# Fitting a minibinder to a cyclic nucleotide-binding domain

Picture a strip of leucine, isoleucine and methionine side chains running along helices, fringed with charged residues, beside a valine-rich patch of strands. This is the surface our 65-residue minibinder covers on a cyclic nucleotide-binding domain-containing protein from Alphaproteobacteria.

The target: MEQILVAAATLPVSVLGPRAVLVNEGARTGKLYILKSGDLEVVRDGSTVAAIGDPGSVIGDMSALLDLPHSATVRTRNGAEVHVADDADAFLDAHPAAARHIAKLLAARLHKTTALLVDMRRQAKVREDQVMFDKIFALLE

The starting binder: SSPEVREFRRRFLRVMATRFARLMVEFREEAERVAATTRDPELRDLARRIVLMIEVYLYIRYSHV

A model of the two together, with the target as the first chain:
Amino acid sequence: MEQILVAAATLPVSVLGPRAVLVNEGARTGKLYILKSGDLEVVRDGSTVAAIGDPGSVIGDMSALLDLPHSATVRTRNGAEVHVADDADAFLDAHPAAARHIAKLLAARLHKTTALLVDMRRQAKVREDQVMFDKIFALLE
Amino acid sequence: SSPEVREFRRRFLRVMATRFARLMVEFREEAERVAATTRDPELRDLARRIVLMIEVYLYIRYSHV
Repeated sequence: MEQILVAAATLPVSVLGPRAVLVNEGARTGKLYILKSGDLEVVRDGSTVAAIGDPGSVIGDMSALLDLPHSATVRTRNGAEVHVADDADAFLDAHPAAARHIAKLLAARLHKTTALLVDMRRQAKVREDQVMFDKIFALLE
Repeated sequence: SSPEVREFRRRFLRVMATRFARLMVEFREEAERVAATTRDPELRDLARRIVLMIEVYLYIRYSHV
């Protein structure tokens, strides 16, 4: 788990104060960020939709791997230090253990996503609940 | 189901249809309060499921940026 931080130690560190923007929604930079310390929040439509606080957390992996825009803004809450790979592909090519770590994170996300959807479907006790599930699922498509 | 339960469900669906994450977060917070305070077991159960549905949606949409 901490293996990603060993690889990241070769990268420059950016020190950010409170409420500083790390990535903007819609940007496509090819960069990868690894949380060294502090707290980040994911912001969409002016509201915090997720928090990121574990050292070794990876930001921008899906954007860089899939060549897609960032789906939300990421900013600091109270400040953070982040390792910055200006070229995500070069960093991952140079550090196979980091690439393997990210693959495990994505596999864990897929597993958790599948389990959450199955659980949510199973908890639909009446037809009105099943309608709610179907509408939420459609929003994810 | 009671009129209160049906109305709460309709409000949830309207919030989700906006696609605005801010409204989803706000409605999740309301649903948490409703689940904690209501004496109606059907409304409590619906509110808990709504909290779960919003949390799952936000997780899937925003867990990796």

Every structure and every change in binding here comes from a computer's assessment of the interface, with nothing measured. Each candidate is built on the best design so far and compared with it. Replacements are always in the binder, and the partners they touch belong to the target.

## The third helix and its neighbours

We begin with R22N, Y62W and V65L. The binder's Arg22, in helix 2, touches Asp45 and Ser47. Its Tyr62, in helix 3, hydrogen-bonds to Arg44 and meets Val49 and Ala72, while its terminal Val65 rests on Val42 and Val74. The modelled interaction gets weaker, with no reliable placement of the binder. Larger side chains may crowd the strands, but we cannot single one out.

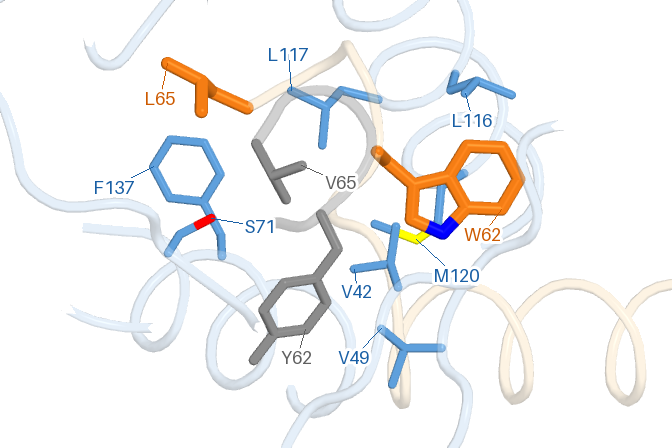
Y62W and V65L overlaid on the earlier pose near target Val42 and Val49, with old side chains gray, new ones orange and target residues blue. Dashes in these pictures mark polar contacts in a single prediction; only those that persist from model to model count as bonds in the text.

Next come R9Y, L46V and Y59T. In helix 1, Arg9 touches the target's Glu128 and Met132; in helix 3, Leu46 meets Met132 and Tyr59 lies against Lys112 and Leu116. The predicted loss is large. The binder's position is uncertain, so lost packing from the two smaller side chains is only a guess.

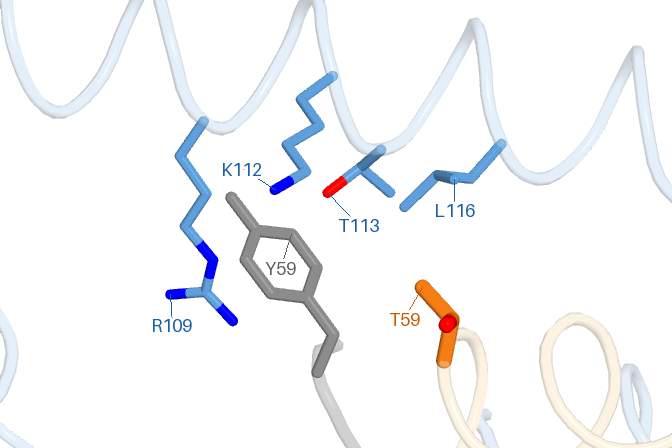
Y59T overlaid on the earlier pose near target Lys112 and Leu116.

Now take L52W, where the helix 3 leucine just grazes the target's Asp119, Met120 and Gln123. This candidate comes out far behind in the prediction, leaving no dependable contacts to explain why.

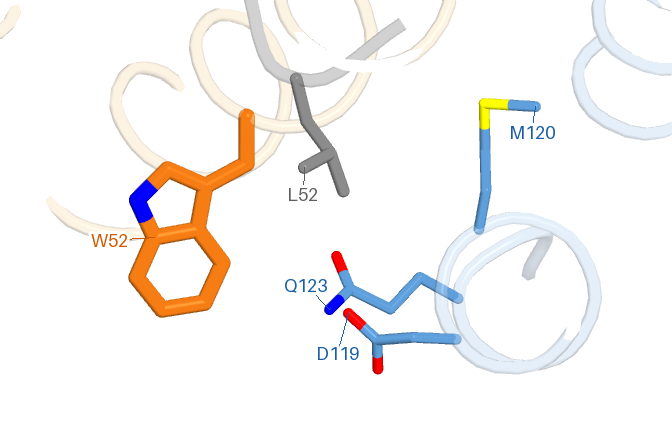
L52W overlaid on the earlier pose near target Asp119, Met120 and Gln123.

L58I moves a branch point in a helix 3 side chain resting on the target's Val49. The result is predicted to bind much worse. Without a settled pose, the cause remains unclear.

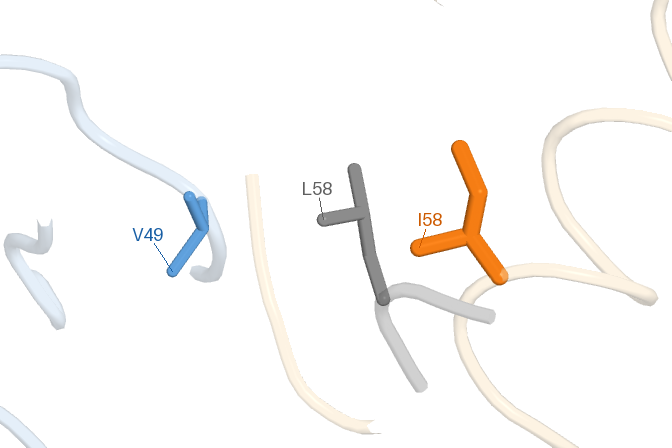
L58I overlaid on the earlier pose beside target Val49.

Consider F12Y, M53V and R61L. The binder's Phe12, in helix 1, covers Met132 and Ile136. In helix 3, Met53 touches Met120 and Met132, and Arg61 meets Leu140 near the target's similarly charged Arg44. We get a predicted loss and an uncertain pose. Any relief of repulsion may be outweighed by disturbed hydrophobic packing.

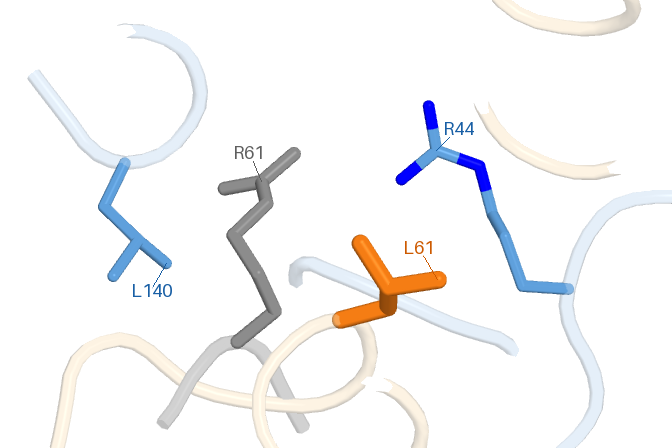
R61L overlaid on the earlier pose near target Arg44 and Leu140.

## The loops and the helical face

F20N puts a small polar residue in the binder's first loop, where phenylalanine touches the target's Asp45. The modelled interaction gets stronger, and we keep the replacement. Asn20 retains that contact; an amide plausibly suits an acidic neighbour better than a greasy ring does.

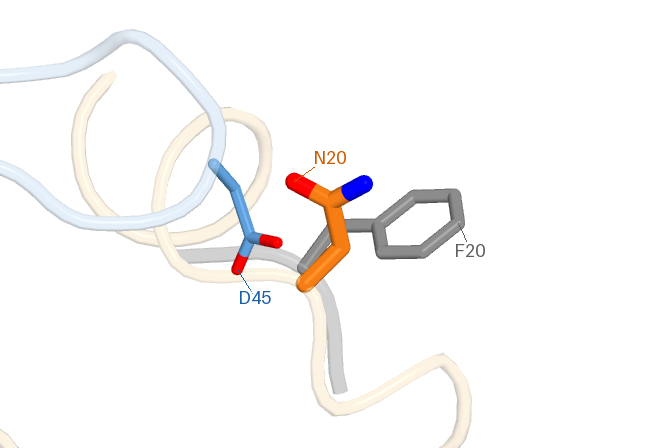
F20N beside target Asp45.

The next candidate combines R9Y, Y57D and S63V. The binder's Arg9 touches Glu128 and Met132, its helix 3 Tyr57 covers Ile136, Leu139 and Leu140, and Ser63 in its tail makes a backbone hydrogen bond with Arg109. It falls far behind in the prediction, with no trustworthy pose. Placing a charge against three hydrophobic residues is a likely culprit, though it is not tested alone.

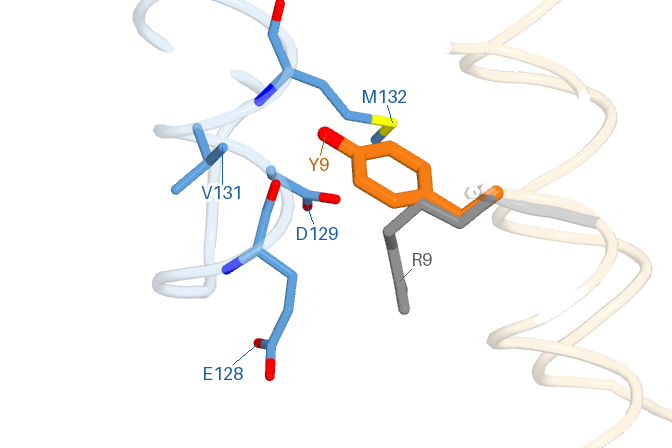
R9Y overlaid on the earlier pose near target Glu128 and Met132.

We return to L52W, now with Asn20 present and the leucine only brushing the target's Gln123. This gives a predicted gain, and Trp52 stays. Its broad ring lies against Asp119, Met120 and Gln123, probably covering surface that leucine cannot reach. The same replacement thus has opposite outcomes in designs one residue apart, a reversal the contacts do not explain.

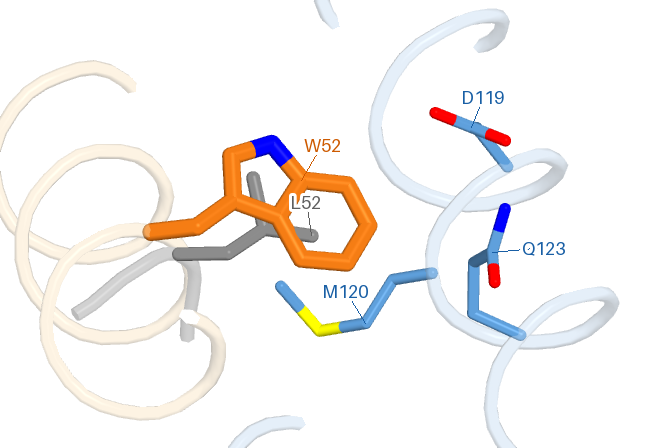
L52W beside target Asp119, Met120 and Gln123.

What about F12L, R19F and Y59M? The binder's Phe12 sits on Met132 and Ile136, its loop residue Arg19 on Leu139, and its Tyr59 on Lys112 and Leu116. The candidate is predicted to bind worse. Leu12 and Phe19 keep those partners, while Met59 trades Lys112 for Thr113, and the binder's Arg49 loses its salt bridge to Asp129. Either that loss or the missing rings at 12 and 59 could matter.

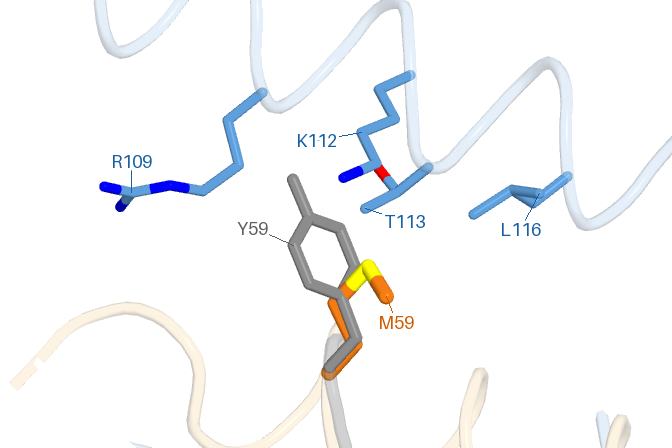
Y59M near target Lys112, Thr113 and Leu116.

## Both ends of the interface

L13A, Y62F and S63G each trim a side chain. In helix 1, Leu13 contacts the target's Val131, Met132 and Lys135; Tyr62 now rests on Arg44 and Val49, and Ser63 skims Arg109. Together they bring a predicted loss. Positions 62 and 63 keep their partners, but Ala13 reaches only Lys135, pointing to lost hydrophobic contact.

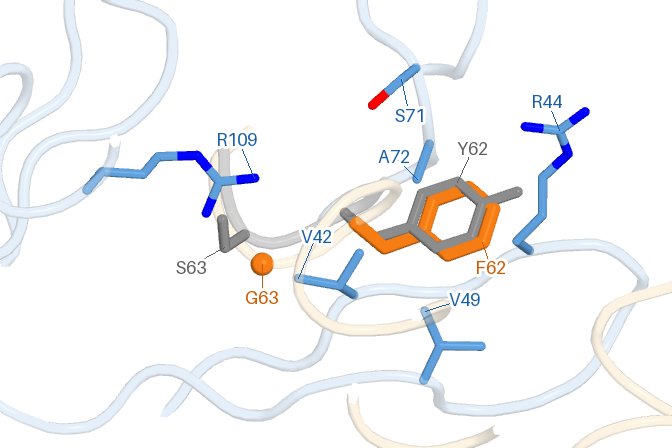
Y62F and S63G near target Arg44, Val49 and Arg109.

Then we have R19Y, Y59S and Y62F, at residues touching, respectively, the target's Leu139, its Lys112 and Leu116, and its Arg44 and Val49. The modelled interaction gets much weaker. Tyr19 keeps Leu139 and Phe62 adds Val42 and Ala72, but Ser59 holds no lasting contact. Serine is probably too short to cover Leu116.

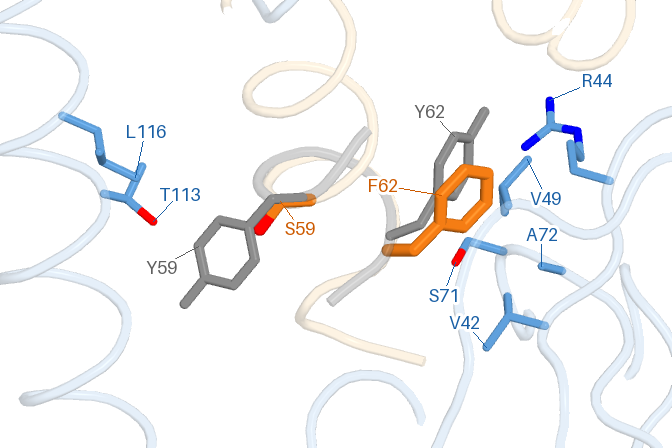
Y62F and Y59S near target Arg44, Val49 and Leu116.

L46W, V56I and S63W each add bulk. The binder's Leu46 touches Met132, its Val56 in helix 3 sits against Leu116 and Met120, and its Ser63 grazes Arg109. The prediction puts this candidate far behind. Trp46 adds Asp129, Ile56 keeps its partners and Trp63 leans on Arg109, yet helix 1 loses contacts with Val131 and Leu139. Perhaps the bulk shifts how the binder sits.

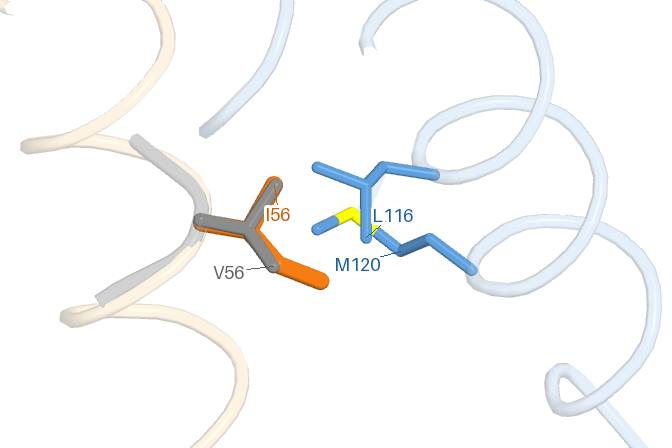
V56I beside target Leu116 and Met120.

L58I comes up again, now alongside Asn20 and Trp52, with the leucine still on the target's Val49. Predicted binding is essentially unchanged. Isoleucine makes the same contact and seems tolerated here, but we keep leucine.

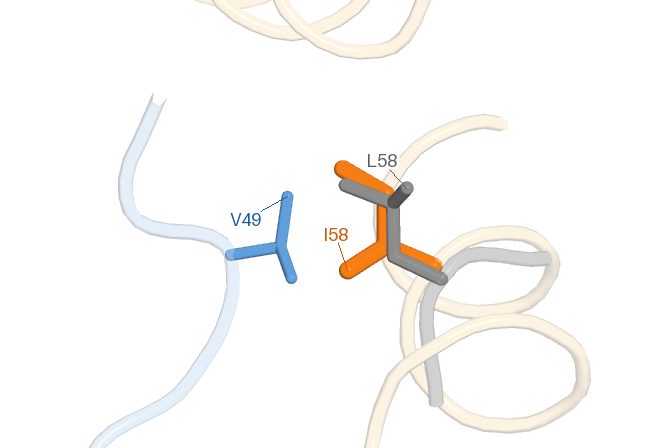
L58I beside target Val49.

## Around the target's Met132 and Lys135

Take R9P, A17E and Y62F. The binder's Arg9 touches Met132, its Ala17 in helix 1 scarcely reaches Lys135, and its Tyr62 meets Arg44 and Val49. This candidate comes out ahead in the prediction, and all three replacements carry forward. Pro9 still touches Met132, Glu17 forms a salt bridge with Lys135, and Phe62 adds Ala72. The charge pair is an appealing explanation, although no candidate isolates it.

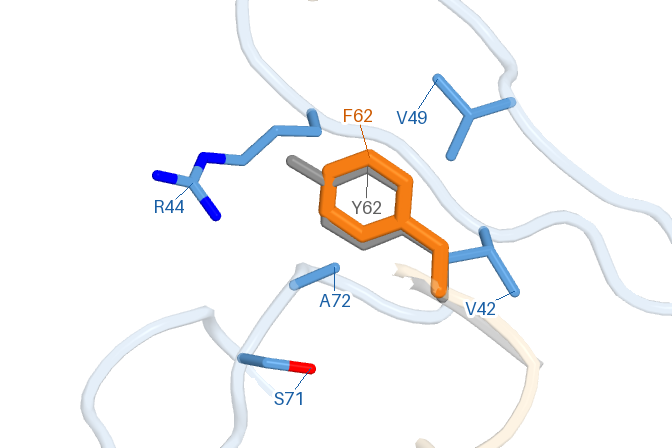
Y62F near target Arg44, Val49 and Ala72.

Next are P9R, M24I and L58I. The binder's Pro9 rests on Met132 and its Leu58 on Val49, while Met24 in helix 2 has no regular partner. The modelled interaction weakens. Arg9 and Ile58 keep those partners and Ile24 gains none, so the contacts offer no clear reason.

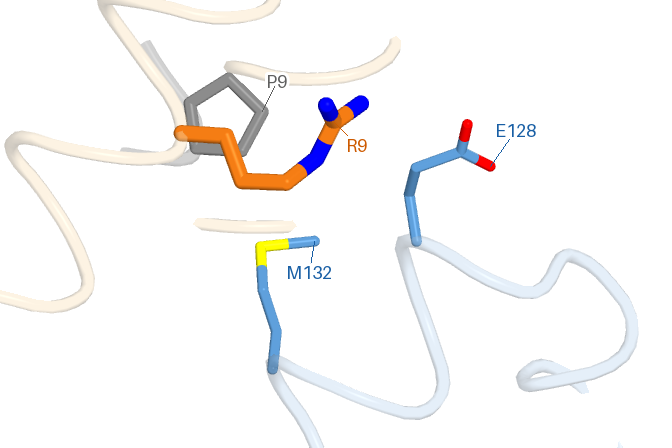
P9R near target Glu128 and Met132.

Now pair P9R and L58I, at those same contacts, with V34I, at another helix 2 position lacking a steady partner. The prediction stays about level, and nothing is kept. The three positions have the same contacts as before. The contrast with the previous candidate suggests that helix 2 can act indirectly.

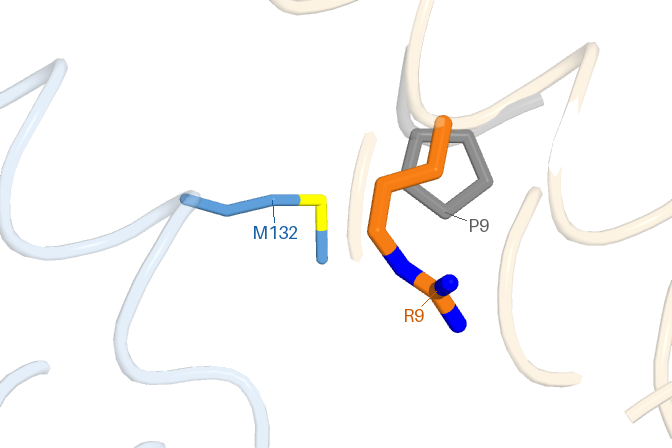
P9R beside target Met132.

Another combination is P9R, M24I and L46V. The binder's Pro9 touches Met132, its Leu46 now only brushes that residue, and its Met24 has no stable partner. Here we see a predicted gain, and keep all three. Arg9 contacts Glu128 and Met132 and forms a salt bridge with Asp129, while neither Ile24 nor Val46 steadily touches the target. The binder's Arg49 also gains a hydrogen bond to the backbone of Gln123. Since P9R brings no gain in its other combinations, the smaller Val46 may help these arginines settle.

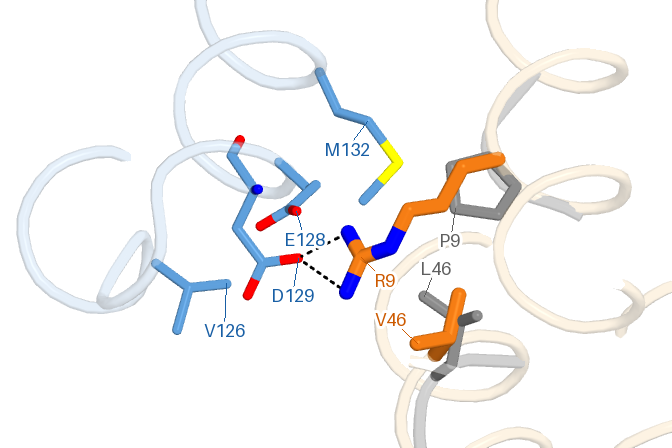
P9R and L46V near target Glu128, Asp129 and Met132.

L13A, by itself, shortens the leucine lying against the target's Val131, Met132 and Lys135. The candidate is predicted to bind far worse. Alanine merely grazes Lys135, and the binder's Met16 and Met53 lose contact with Lys135 and Ile136, respectively. Leu13 appears to support its neighbours' packing as well as its own.

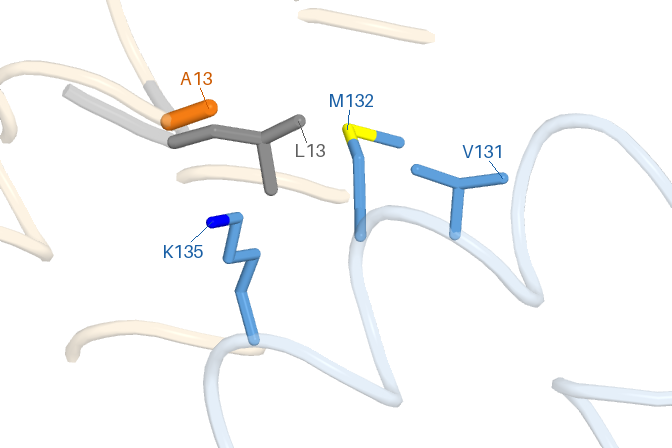
L13A near target Val131, Met132 and Lys135.

## The whole interface

The best design overall carries A17E, F20N, M24I, L46V, L52W and Y62F, and is predicted to bind far better than the start.

Its sequence: SSPEVREFRRRFLRVMETRNARLIVEFREEAERVAATTRDPELRDVARRIVWMIEVYLYIRFSHV

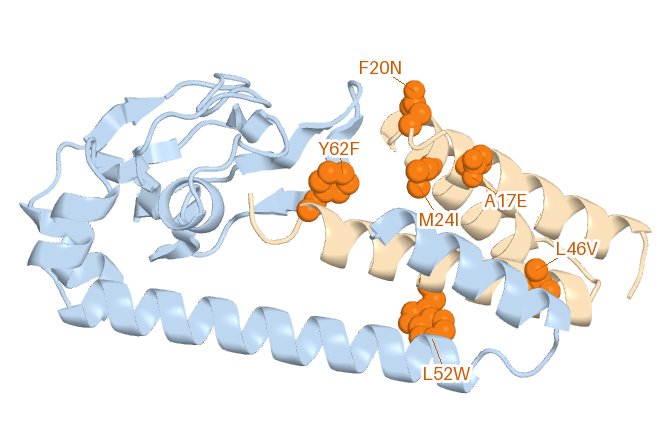
The final complex, with the target pale blue, the binder pale orange and side chains that differ from the start as orange spheres.

So what does this target want? The predictions favor broad hydrophobic coverage of its helices. Single replacements support the binder's Leu13 and, once Asn20 is present, Trp52. Combined replacements suggest, less firmly, keeping rings at 12, 57 and 59, along with Met53 and Val56. Against the target's strands, the favored design places Leu58, Phe62 and Val65.

At the rim, the predictions favor polar partners: the binder's Asn20 beside the target's Asp45, Glu17 opposite Lys135, and Arg9 and Arg49 opposite Asp129. They argue against alanine at 13, and against combinations that shrink position 59, put a charge at 57, or add bulk at 46, 56 and 63 together.